An antibody Fv against a Cytophaga secretion sorting domain, step by step

The target is the secretion system C-terminal sorting domain-containing protein from Cytophaga, possibly one domain of it.

Target sequence: MSISTSLGHFIDLQLFANSYQLVNIKVYNLIGEKKLSLWEELNKGENKISIDVSGLSKGTYRITISYLNEKLKEERFTLY

Starting antibody Fv, heavy chain (VH) and light chain (VL): VH: QVQLQQSGPELVKPGASVKISCKASGYTFTSHFMSWVKQRPGEGPEWIGRINIDSGGTSSTGKFKDKATLTADKSSNTAYIHLSSLTSEDSAVYFCARIKFSESKDYWGQGTTLTVSS VL: DIQMTQSPASLSASVGEAVTITCRLSENAFNNLAWYQQKQGKSPQLLVYRATKLGEGVPSRFSGSGSGTQFSLKINSLQPEDFGTYYCQHADGFLDTFGGGTKLEIK

Computed backbone of the complex, before any changes:
């Protein structure tokens, strides 16, 4: 998984999936408060997901990707 | 262009079973869920469940767990809902729908009217 | 199960007016809410997804707002073709729930 930030409003995730699947994407602030939760369908292979973060203040966040409550990936990103 | 074509109206007796089909075209059938929705006359839509066409995995509400079975035939691009032990409460229009959480458009079949009469 | 309360249950308005329909949920849905329009005898049609994003081909007079437990659909400058029933829908990955509906009549 890799993360890049677009100016002001979006983060872009690049995800590889071995099969068609449904995942839950959550974003937490550093004190563990959940700020976003959304569901995405991943195709087999490379996926690019844009997440609207316009409602989040500047700072560092944790992002998790999970399937059926099993955490698959975790990364950090910073909004400047 | 995406199309979902459902089988025709059904008139069945209480206690019987019925299988409604939804034939998909214009997209890669295995790359999407297929959802099923029930709507009785004068009522709002009621979600039944969905099937992951690729894996065959299903999810549904507890209300429909013992009433509806969702299946698909990948070779014919057709999804099915099997309704069992029919009562008058099962009389409704049933829709298949391709709904995707990240997309700006979904697609609905035309609906299949099921009438359960004694 | 998540409880969804849609209001008003029905409403009448004139062409050119603006109306707002609300949907309140018992649990935090973040932005996982959609709005649908249904005309009699037809399947539902997507208007708004992810609380605020317009569906493909939906006129700009429609807008969605809100997050969390309270959401609104606004229709600016009502047109005769806007009559019908409006539903909010919460999607939770493996479970979808529709609101009770708002019947909109145009005078």
């Amino acid at each position: 998984m890799s993360i890049s930030t677009s100016l002001g409003h979006f983060i872009d995730l690049q995800l590889f999936a071995n099969s068609y699947q449904l995942v839950n994407i959550k974003v937490y602030n550093l004190i563990g408060e959940k700020k976003l939760s959304l569901w995405e369908e991943l195709n087999k292979g490379e996926n690019k997901i844009s997440i609207d973060v316009s409602g989040l203040s500047k700072g560092t966040y944790r992002i998790t990707i999970s399937y059926l409550n099993e955490k698959l990936k975790e990364e950090r990103f910073t909004l400047y | 262009q995406v199309q979902l074509q459902q089988s025709g109206p059904e008139l069945v007796k209480p206690g019987a079973s019925v299988k409604i089909s939804c034939k998909a075209s214009g997209y890669t059938f295995t790359s999407h869920f297929m959802s099923w929705v029930k709507q009785r006359p004068g009522e709002g839509p009621e979600w039944i469940g969905r099937i992951n066409i690729d894996s065959g995995g299903t999810s549904s509400t507890g209300k429909f767990k013992d009433k509806a079975t969702l299946t698909a035939d990948k070779s014919s691009n057709t999804a099915y809902i099997h309704l069992s032990s029919l009562t008058s409460e099962d009389s409704a229009v049933y829709f298949c729908a391709r709904i995707k959480f990240s997309e700006s458009k979904d697609y609905w079949g035309q609906g299949t009217t099921l009438t359960v009469s004694s | 199960d998540i409880q969804m309360t849609q209001s008003p249950a029905s409403l009448s308005a004139s062409v050119g007016e603006a109306v707002t329909i609300t949907c309140r949920l018992s649990e935090n849905a973040f932005n996982n809410l959609a709005w649908y329009q249904q005309k009699q005898g037809k399947s539902p049609q997507l208007l708004v997804y992810r609380a605020t994003k317009l569906g493909e081909g939906v006129p700009s007079r429609f807008s969605g707002s809100g997050s969390g437990t309270q959401f609104s659909l606004k229709i600016n400058s009502l047109q005769p073709e806007d009559f019908g029933t409006y539903y909010c829908q919460h999607a939770d990955g493996f479970l979808d729930t529709f609101g009770g509906g708002t019947k909109l009549e145009i005078k």

Every structure and every binding effect described here was computed; none was measured. Residues are numbered sequentially along each chain.

Step 1 makes two mutations to the parent, the name used throughout for the best design so far: tyrosine in place of VH Ile99 and serine in place of VL Asn32. Annotation for the pair: predicted affinity-reducing. The parent stays. VH Ile99, in CDR-H3, makes only marginal contact with target Glu41. VL Asn32, in CDR-L1, does more, using its side chain to hydrogen-bond the backbone of target Ser37. In the variant neither new residue can be placed with confidence. Serine is shorter than asparagine and may not reach Ser37, but the two mutations came together, so the loss can't be assigned to either.

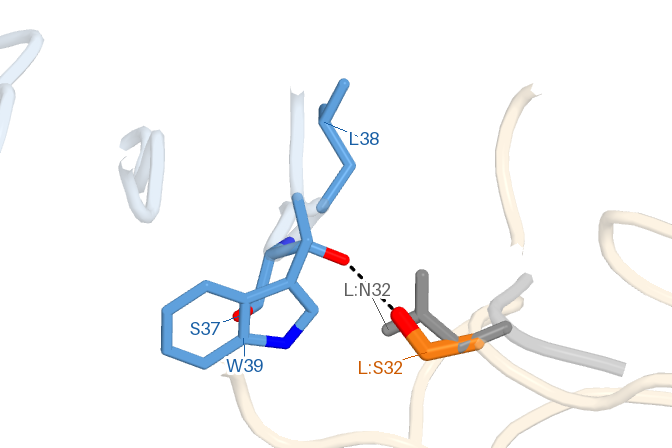
Serine in place of VL Asn32, with target residues Ser37, Leu38 and Trp39. Only one of the repeated predictions is pictured each time, with dashes for its possible hydrogen bonds; the description keeps to bonds found in a majority of the models.

Step 2 turns to CDR-H2, with aspartate in place of VH Asn52 and asparagine in place of VH Asp54. The double mutation yields a binder that, compared to the parent, is predicted to grip the target less firmly, and it is dropped. In the parent, Asn52 rests against target Tyr20, while the side chain of Asp54 hydrogen-bonds that tyrosine's backbone. The model is unsure where either replacement goes. The overall charge is unchanged, so the placement of the charge may matter here, though the pair can't show which position is the sensitive one.

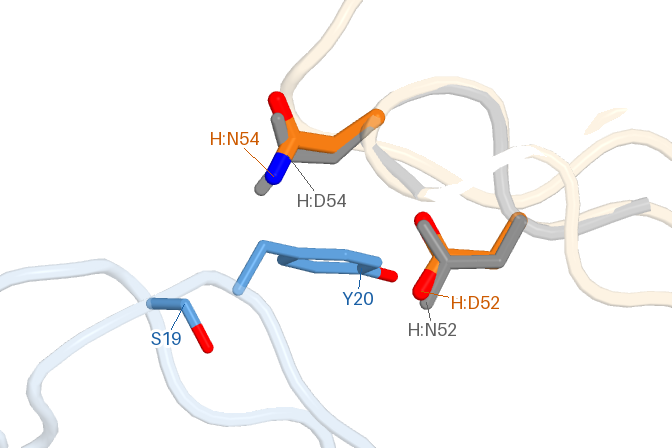
Aspartate in place of VH Asn52 and asparagine in place of VH Asp54, laid onto the earlier design's pose, with target residues Ser19 and Tyr20.

Step 3 combines proline in place of VH Asn52 with tyrosine in place of VH Phe101. What is modeled in this case is a double mutation that appears to leave binding to the target unaffected, and the parent is kept. Pro52 has no lasting contact with the target, so the touch on Tyr20 is gone. In CDR-H3, Phe101 lies against target Leu22, Trp39 and Glu41; Tyr101 keeps the first two and loses Glu41. Tyrosine is still a flat aromatic ring, which probably explains why most of that contact survives.

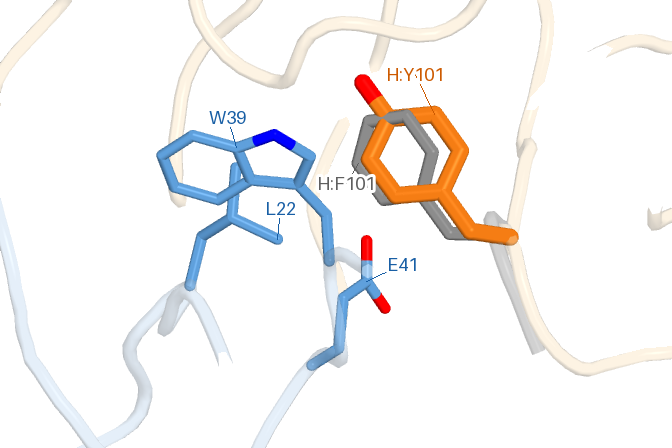
Tyrosine in place of VH Phe101, with target residues Leu22, Trp39 and Glu41.

Step 4 puts methionine in place of VL Arg50, in CDR-L2. With this mutation applied, binding to the target is presumably much reduced, so the parent stands. Arg50 does three jobs: it lies against target Leu38, its side chain hydrogen-bonds the backbone of Trp39, and it forms a salt bridge with Glu40. Met50 has no reliable position in the model. Methionine is uncharged and can't form a salt bridge, which is the likeliest reason for so large a drop.

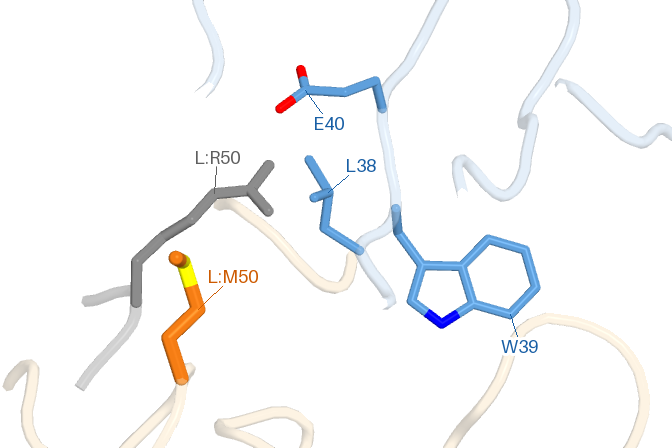
Methionine in place of VL Arg50, with target residues Leu38, Trp39 and Glu40.

Step 5 places histidine in place of VL Phe30, in CDR-L1. Annotation for this mutation: predicted strongly affinity-reducing. The parent is retained. Phe30 covers a run of four target residues, Lys34, Lys35, Leu36 and Ser37, while the model gives His30 no dependable placement. Histidine is smaller and more polar than phenylalanine, and it can carry a positive charge, which would be unwelcome beside two lysines. Any of these could contribute.

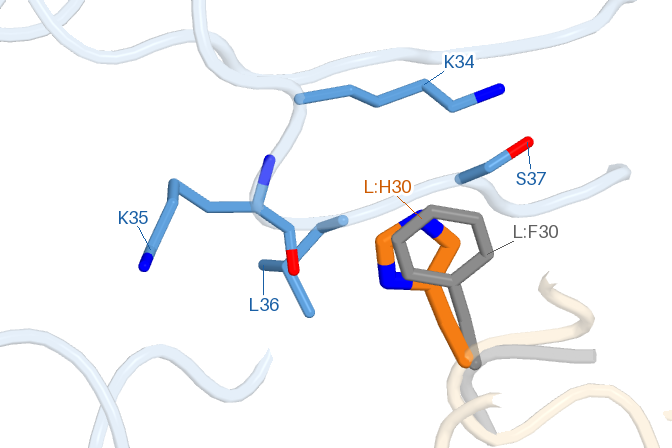
Histidine in place of VL Phe30, with target residues Lys34, Lys35, Leu36 and Ser37.

Step 6 returns to CDR-L2 with leucine in place of VL Arg50. This yields a binder that, compared to the parent, is expected to grip the target far less firmly, and it goes no further. The contacts at stake are the same as before: Leu38, the backbone of Trp39, and the salt bridge with Glu40. Leu50 can't be positioned confidently either. Two different uncharged, greasy side chains now give the same large loss, which suggests that contact with Leu38 alone can't stand in for the arginine's charge and hydrogen bonding.

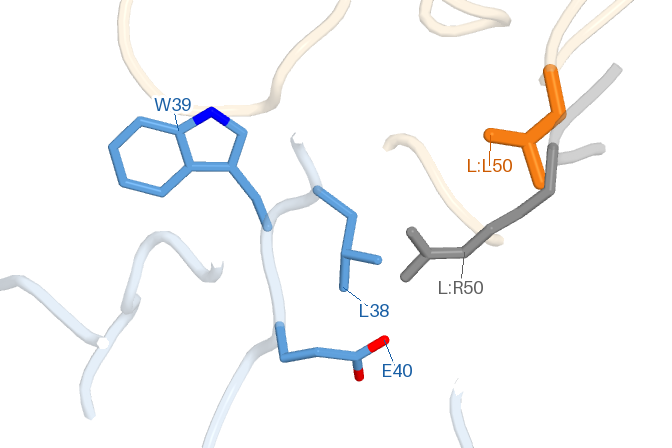
Leucine in place of VL Arg50, with target residues Leu38, Trp39 and Glu40.

Step 7 tries alanine in place of VL Asp92, in CDR-L3. What is modeled in this case appears to leave binding to the target unaffected, so the parent is unchanged. Asp92 only grazes target Trp39, and Ala92 does the same. With so little contact before or after, it makes sense that trimming the side chain and removing its charge costs nothing noticeable in this parent.

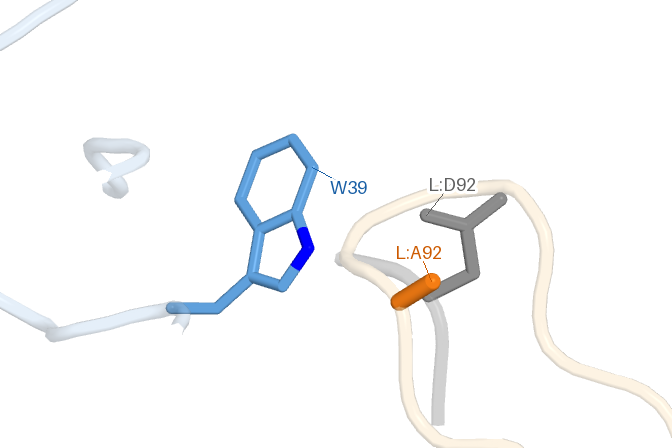
Alanine in place of VL Asp92, with target residue Trp39.

Step 8 introduces arginine in place of VH Ile99, in CDR-H3. With this mutation applied, binding to the target is presumably enhanced, and the variant becomes the new parent. The residue's own contact hardly changes: both isoleucine and arginine make only slight contact with target Glu41. The differences appear nearby, where the backbone of VH Phe101 now hydrogen-bonds Glu41 and VL Asp92 settles against Trp39. A positive charge near the acidic Glu41 may help, but that is an inference, since no salt bridge is modeled.

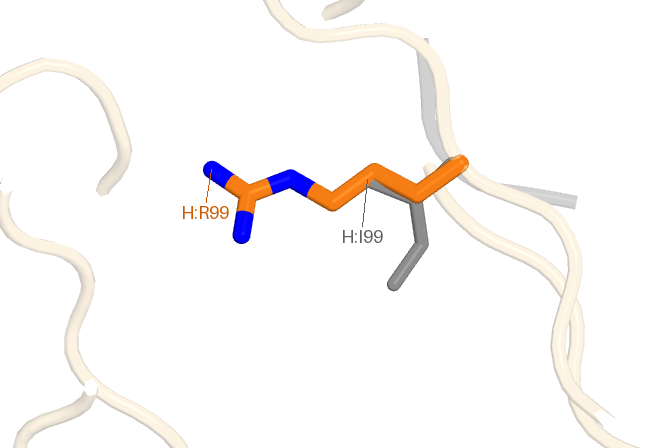
Arginine in place of VH Ile99, with no target residue close enough to be drawn.

Step 9 pairs glutamate in place of VH Phe33, in CDR-H1, with aspartate in place of VH Asn52. Annotation for the pair: predicted strongly affinity-reducing. The parent is kept. Phe33 lies against target Tyr20, Leu22 and Glu41, whereas Glu33 keeps only a light touch on Tyr20. Asn52, which hydrogen-bonds the backbone of Tyr20 in this parent, gives way to an Asp52 that contacts Tyr20 and Tyr67 and hydrogen-bonds Tyr67. The whole pose shifts, and VH Asp54 loses Tyr20 while VL Asp92 and Phe94 lose Trp39. A negative charge at position 33, close to Glu41, is a plausible culprit, but the two mutations aren't separated.

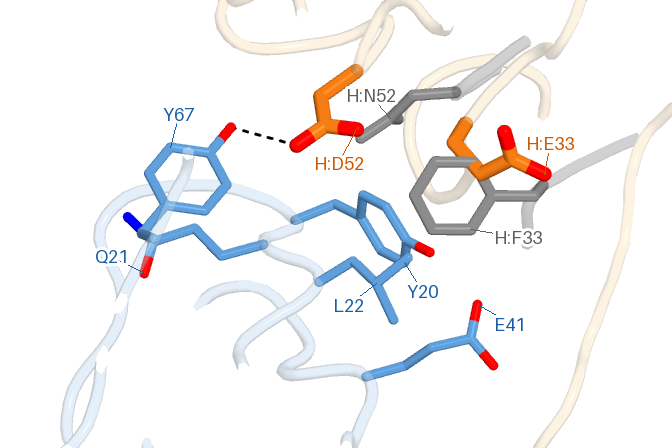
Glutamate in place of VH Phe33 and aspartate in place of VH Asn52, with target residues Tyr20, Gln21, Leu22, Glu41 and Tyr67.

Step 10 sets leucine in place of VH Ser31, in CDR-H1. It yields a binder that, compared to the parent, is predicted to grip the target less firmly, and the parent remains. Ser31 has slight contact with target Tyr20 and Asn43. Leu31 presses more fully against Asn43, yet the hydrogen bond from the backbone of VH Phe101 to Glu41 disappears. More contact isn't better contact here, perhaps because a greasy side chain gains little from a polar asparagine.

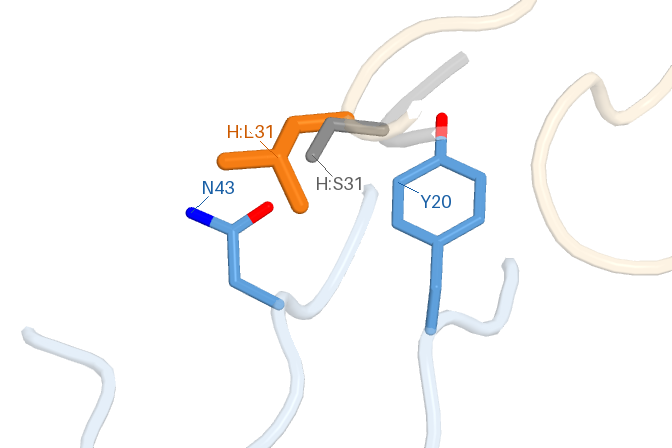
Leucine in place of VH Ser31, with target residues Tyr20 and Asn43.

Step 11 substitutes histidine in place of VH Ser102, in CDR-H3. What is modeled in this case appears to impair binding to the target severely, and the variant is set aside. Ser102 has only light contact with target Glu40 and Glu41, and His102 has no trustworthy position. The lost contacts are too small to explain the size of the drop. Histidine is much bulkier than serine, so crowding in the loop is a reasonable guess.

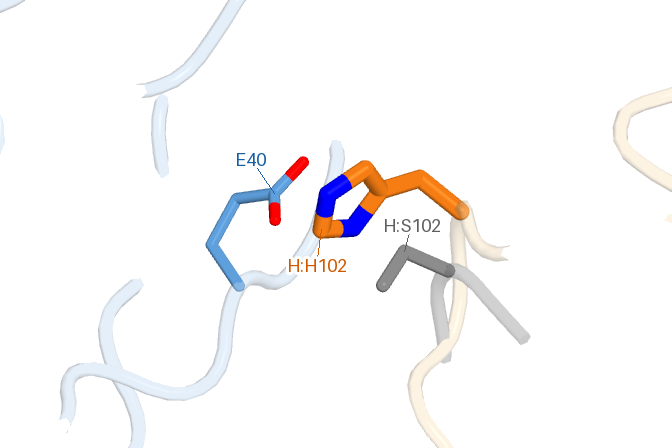
Histidine in place of VH Ser102, with target residue Glu40.

Step 12 revisits CDR-L3 with valine in place of VL Asp92. With this mutation applied, binding to the target is presumably much reduced, and the parent holds. Asp92 now lies against target Trp39, but Val92 can't be placed with any certainty. Alanine at this position had left predicted binding level, so loss of the charge alone is an unlikely explanation. Valine's greater bulk may be the problem, with the caution that alanine was tried in an earlier parent, where Asp92 made less contact.

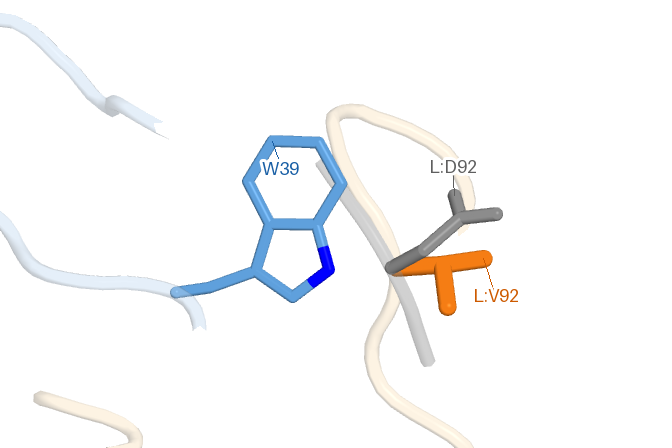
Valine in place of VL Asp92, with target residue Trp39.

Step 13 brings in glycine in place of VH Asp106, towards the end of CDR-H3. Annotation for this mutation: predicted affinity-enhancing. The variant is carried forward as the new parent. Neither Asp106 nor Gly106 has a lasting contact with the target, so the contacts don't explain the gain. Any benefit must be indirect. The mutation removes a negative charge from a loop that faces acidic target residues, and glycine is also more flexible; either might matter.

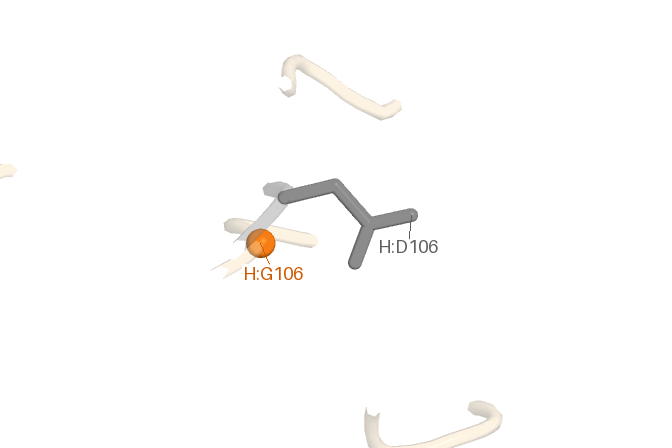
Glycine in place of VH Asp106, with no target residue close enough to be drawn.

Step 14 tests leucine in place of VH Phe101, in CDR-H3. It yields a binder that, compared to the parent, is expected to grip the target far less firmly, so the parent is retained. Phe101 lies against target Leu22 and Trp39, and its backbone hydrogen-bonds Glu41. Leu101 keeps only Trp39. VL Phe94 picks up contact with Leu68, which evidently doesn't compensate. Tyrosine held its ground here in step 3, alongside a second mutation, so an aromatic ring seems to be what counts, more than greasiness alone.

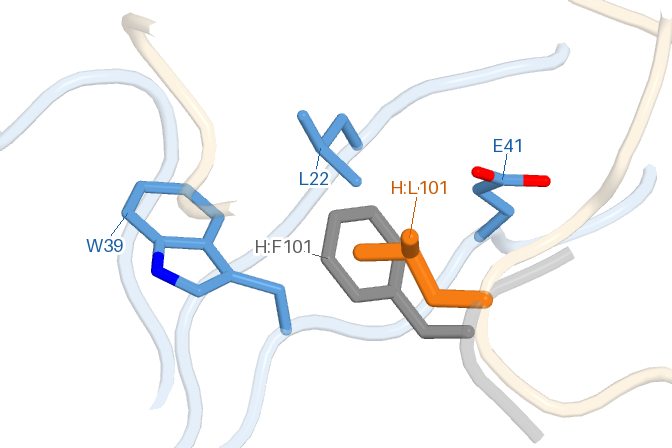
Leucine in place of VH Phe101, with target residues Leu22, Trp39 and Glu41.

Step 15 goes back to CDR-L1 with proline in place of VL Phe30. What is modeled in this case appears to impair binding to the target severely, and the parent stays. Phe30 still spans target Lys34, Lys35, Leu36 and Ser37, and the model finds no sure place for Pro30. Proline has no aromatic ring and is much smaller, so it probably can't cover the same surface. Its rigidity may also disturb the loop.

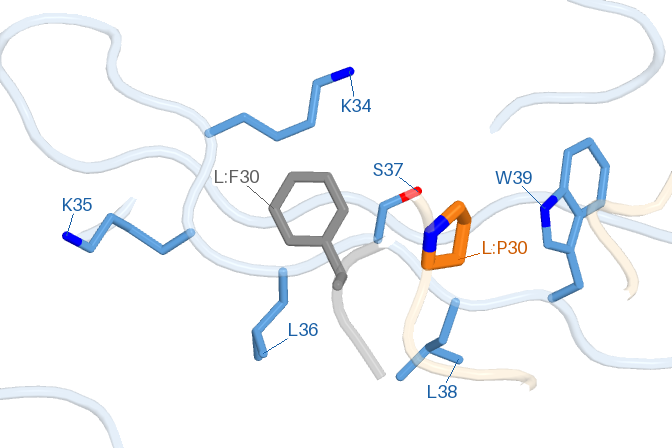
Proline in place of VL Phe30, laid onto the earlier design's pose, with target residues Lys34, Lys35, Leu36, Ser37, Leu38 and Trp39.

Step 16 keeps to the same position, with tyrosine in place of VL Phe30. With this mutation applied, binding to the target is presumably maintained, and the parent is unchanged. Tyr30 touches the same four target residues as Phe30: Lys34, Lys35, Leu36 and Ser37. The two side chains share an aromatic ring and differ by one hydroxyl group, which appears to bring neither gain nor harm.

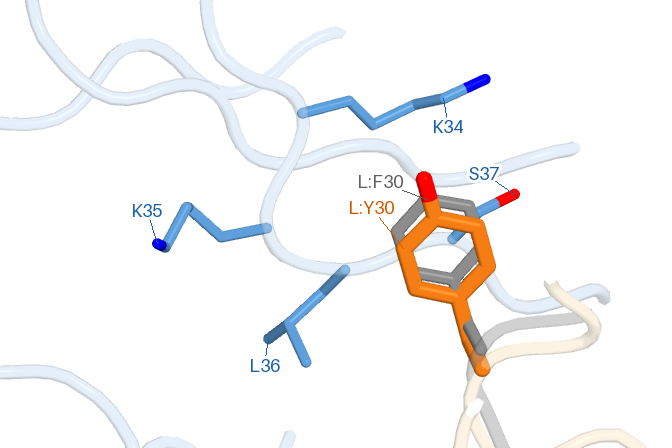
Tyrosine in place of VL Phe30, with target residues Lys34, Lys35, Leu36 and Ser37.

Step 17 sets arginine in place of VH Phe33, in CDR-H1. Annotation for this mutation: predicted affinity-reducing. The parent is kept. Phe33 lies against target Tyr20, Leu22 and Glu41. Arg33 stays on Tyr20, adds a hydrogen bond to it and forms a salt bridge with Glu41, but gives up Leu22, and VH Phe101 loses Leu22 as well. On the light chain, Asp92 exchanges its packing against Trp39 for a backbone hydrogen bond to it, and Phe94 gains Leu68. The new polar contacts apparently don't repay the lost greasy contact around Leu22.

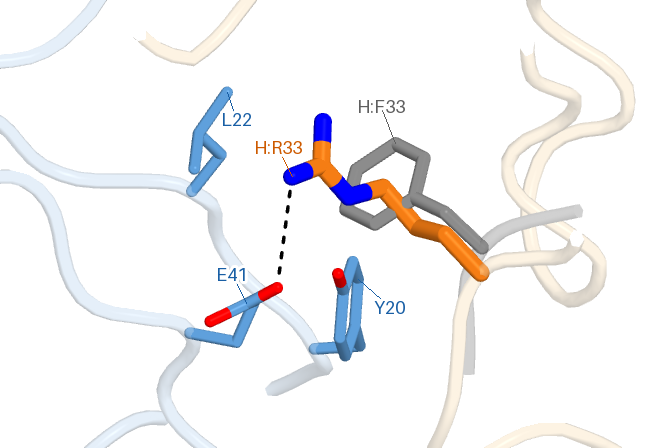
Arginine in place of VH Phe33, with target residues Tyr20, Leu22 and Glu41.

Step 18 joins arginine in place of VH Lys100, in CDR-H3, with lysine in place of VL Asn31, in CDR-L1. The double mutation yields a binder that, compared to the parent, is predicted to grip the target more firmly, and it becomes the new parent. Lys100 lies against target Glu41; Arg100 keeps that contact and adds a hydrogen bond to Asn43. Neither Asn31 nor Lys31 has a lasting contact with the target. The arginine offers the more visible explanation, but the pair was never split, so the lysine's share is unknown.

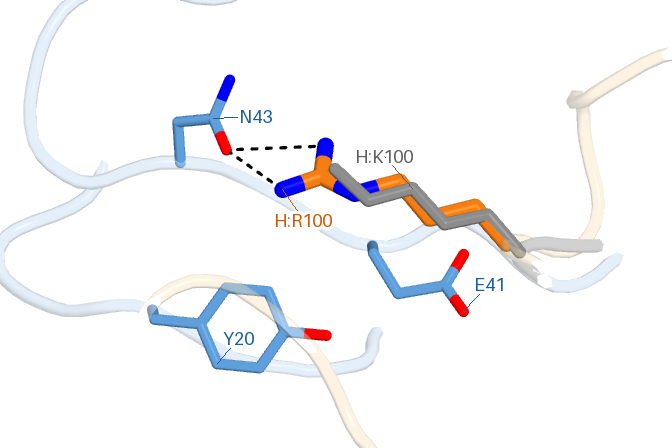
Arginine in place of VH Lys100, with target residues Tyr20, Glu41 and Asn43.

The best design overall is this last one, with VH Arg99, Arg100 and Gly106 and VL Lys31. It is predicted to bind far better than the starting design, although the model is only moderately confident of its interface.

Final design, VH and VL: VH: QVQLQQSGPELVKPGASVKISCKASGYTFTSHFMSWVKQRPGEGPEWIGRINIDSGGTSSTGKFKDKATLTADKSSNTAYIHLSSLTSEDSAVYFCARRRFSESKGYWGQGTTLTVSS VL: DIQMTQSPASLSASVGEAVTITCRLSENAFKNLAWYQQKQGKSPQLLVYRATKLGEGVPSRFSGSGSGTQFSLKINSLQPEDFGTYYCQHADGFLDTFGGGTKLEIK

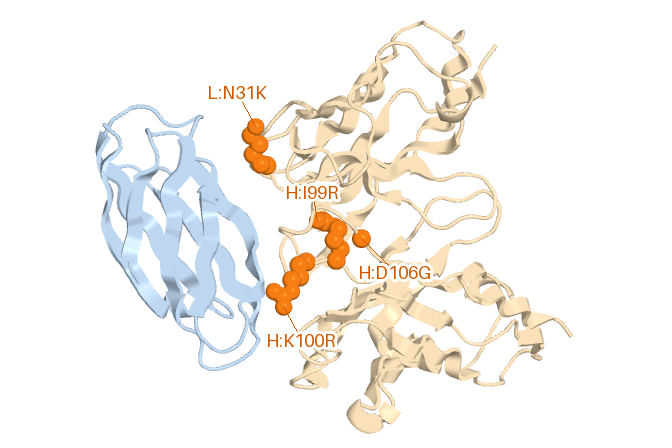
The whole final complex, with the target in pale blue, the binder in pale orange and the side chains that differ from the start as orange spheres.

For this target, the predictions favor aromatic side chains at three places. VL position 30 needs a ring over Lys34 to Ser37: phenylalanine and tyrosine serve equally, while histidine and proline fail badly. VH position 101 wants a ring against Leu22 and Trp39, and leucine is a poor substitute. VH position 33 is best left as phenylalanine, since arginine weakens predicted binding even with a salt bridge to Glu41, and glutamate appears only in a badly losing pair.

VL position 50 should stay arginine, serving Glu40 and the backbone of Trp39; uncharged replacements are costly. Basic residues at VH 99 and 100, near Glu41, fit the predicted gains, as does glycine at VH 106, though the reasons are less certain. Extra positive charge isn't a general remedy, as VH position 33 shows.

Small, polar serines suit VH positions 31 and 102. VL position 92 accepts aspartate or alanine but not valine. It is prudent to keep VL Asn32 and VH Asp54, which were changed only in losing pairs, and to avoid aspartate at VH 52, which appears in two of them.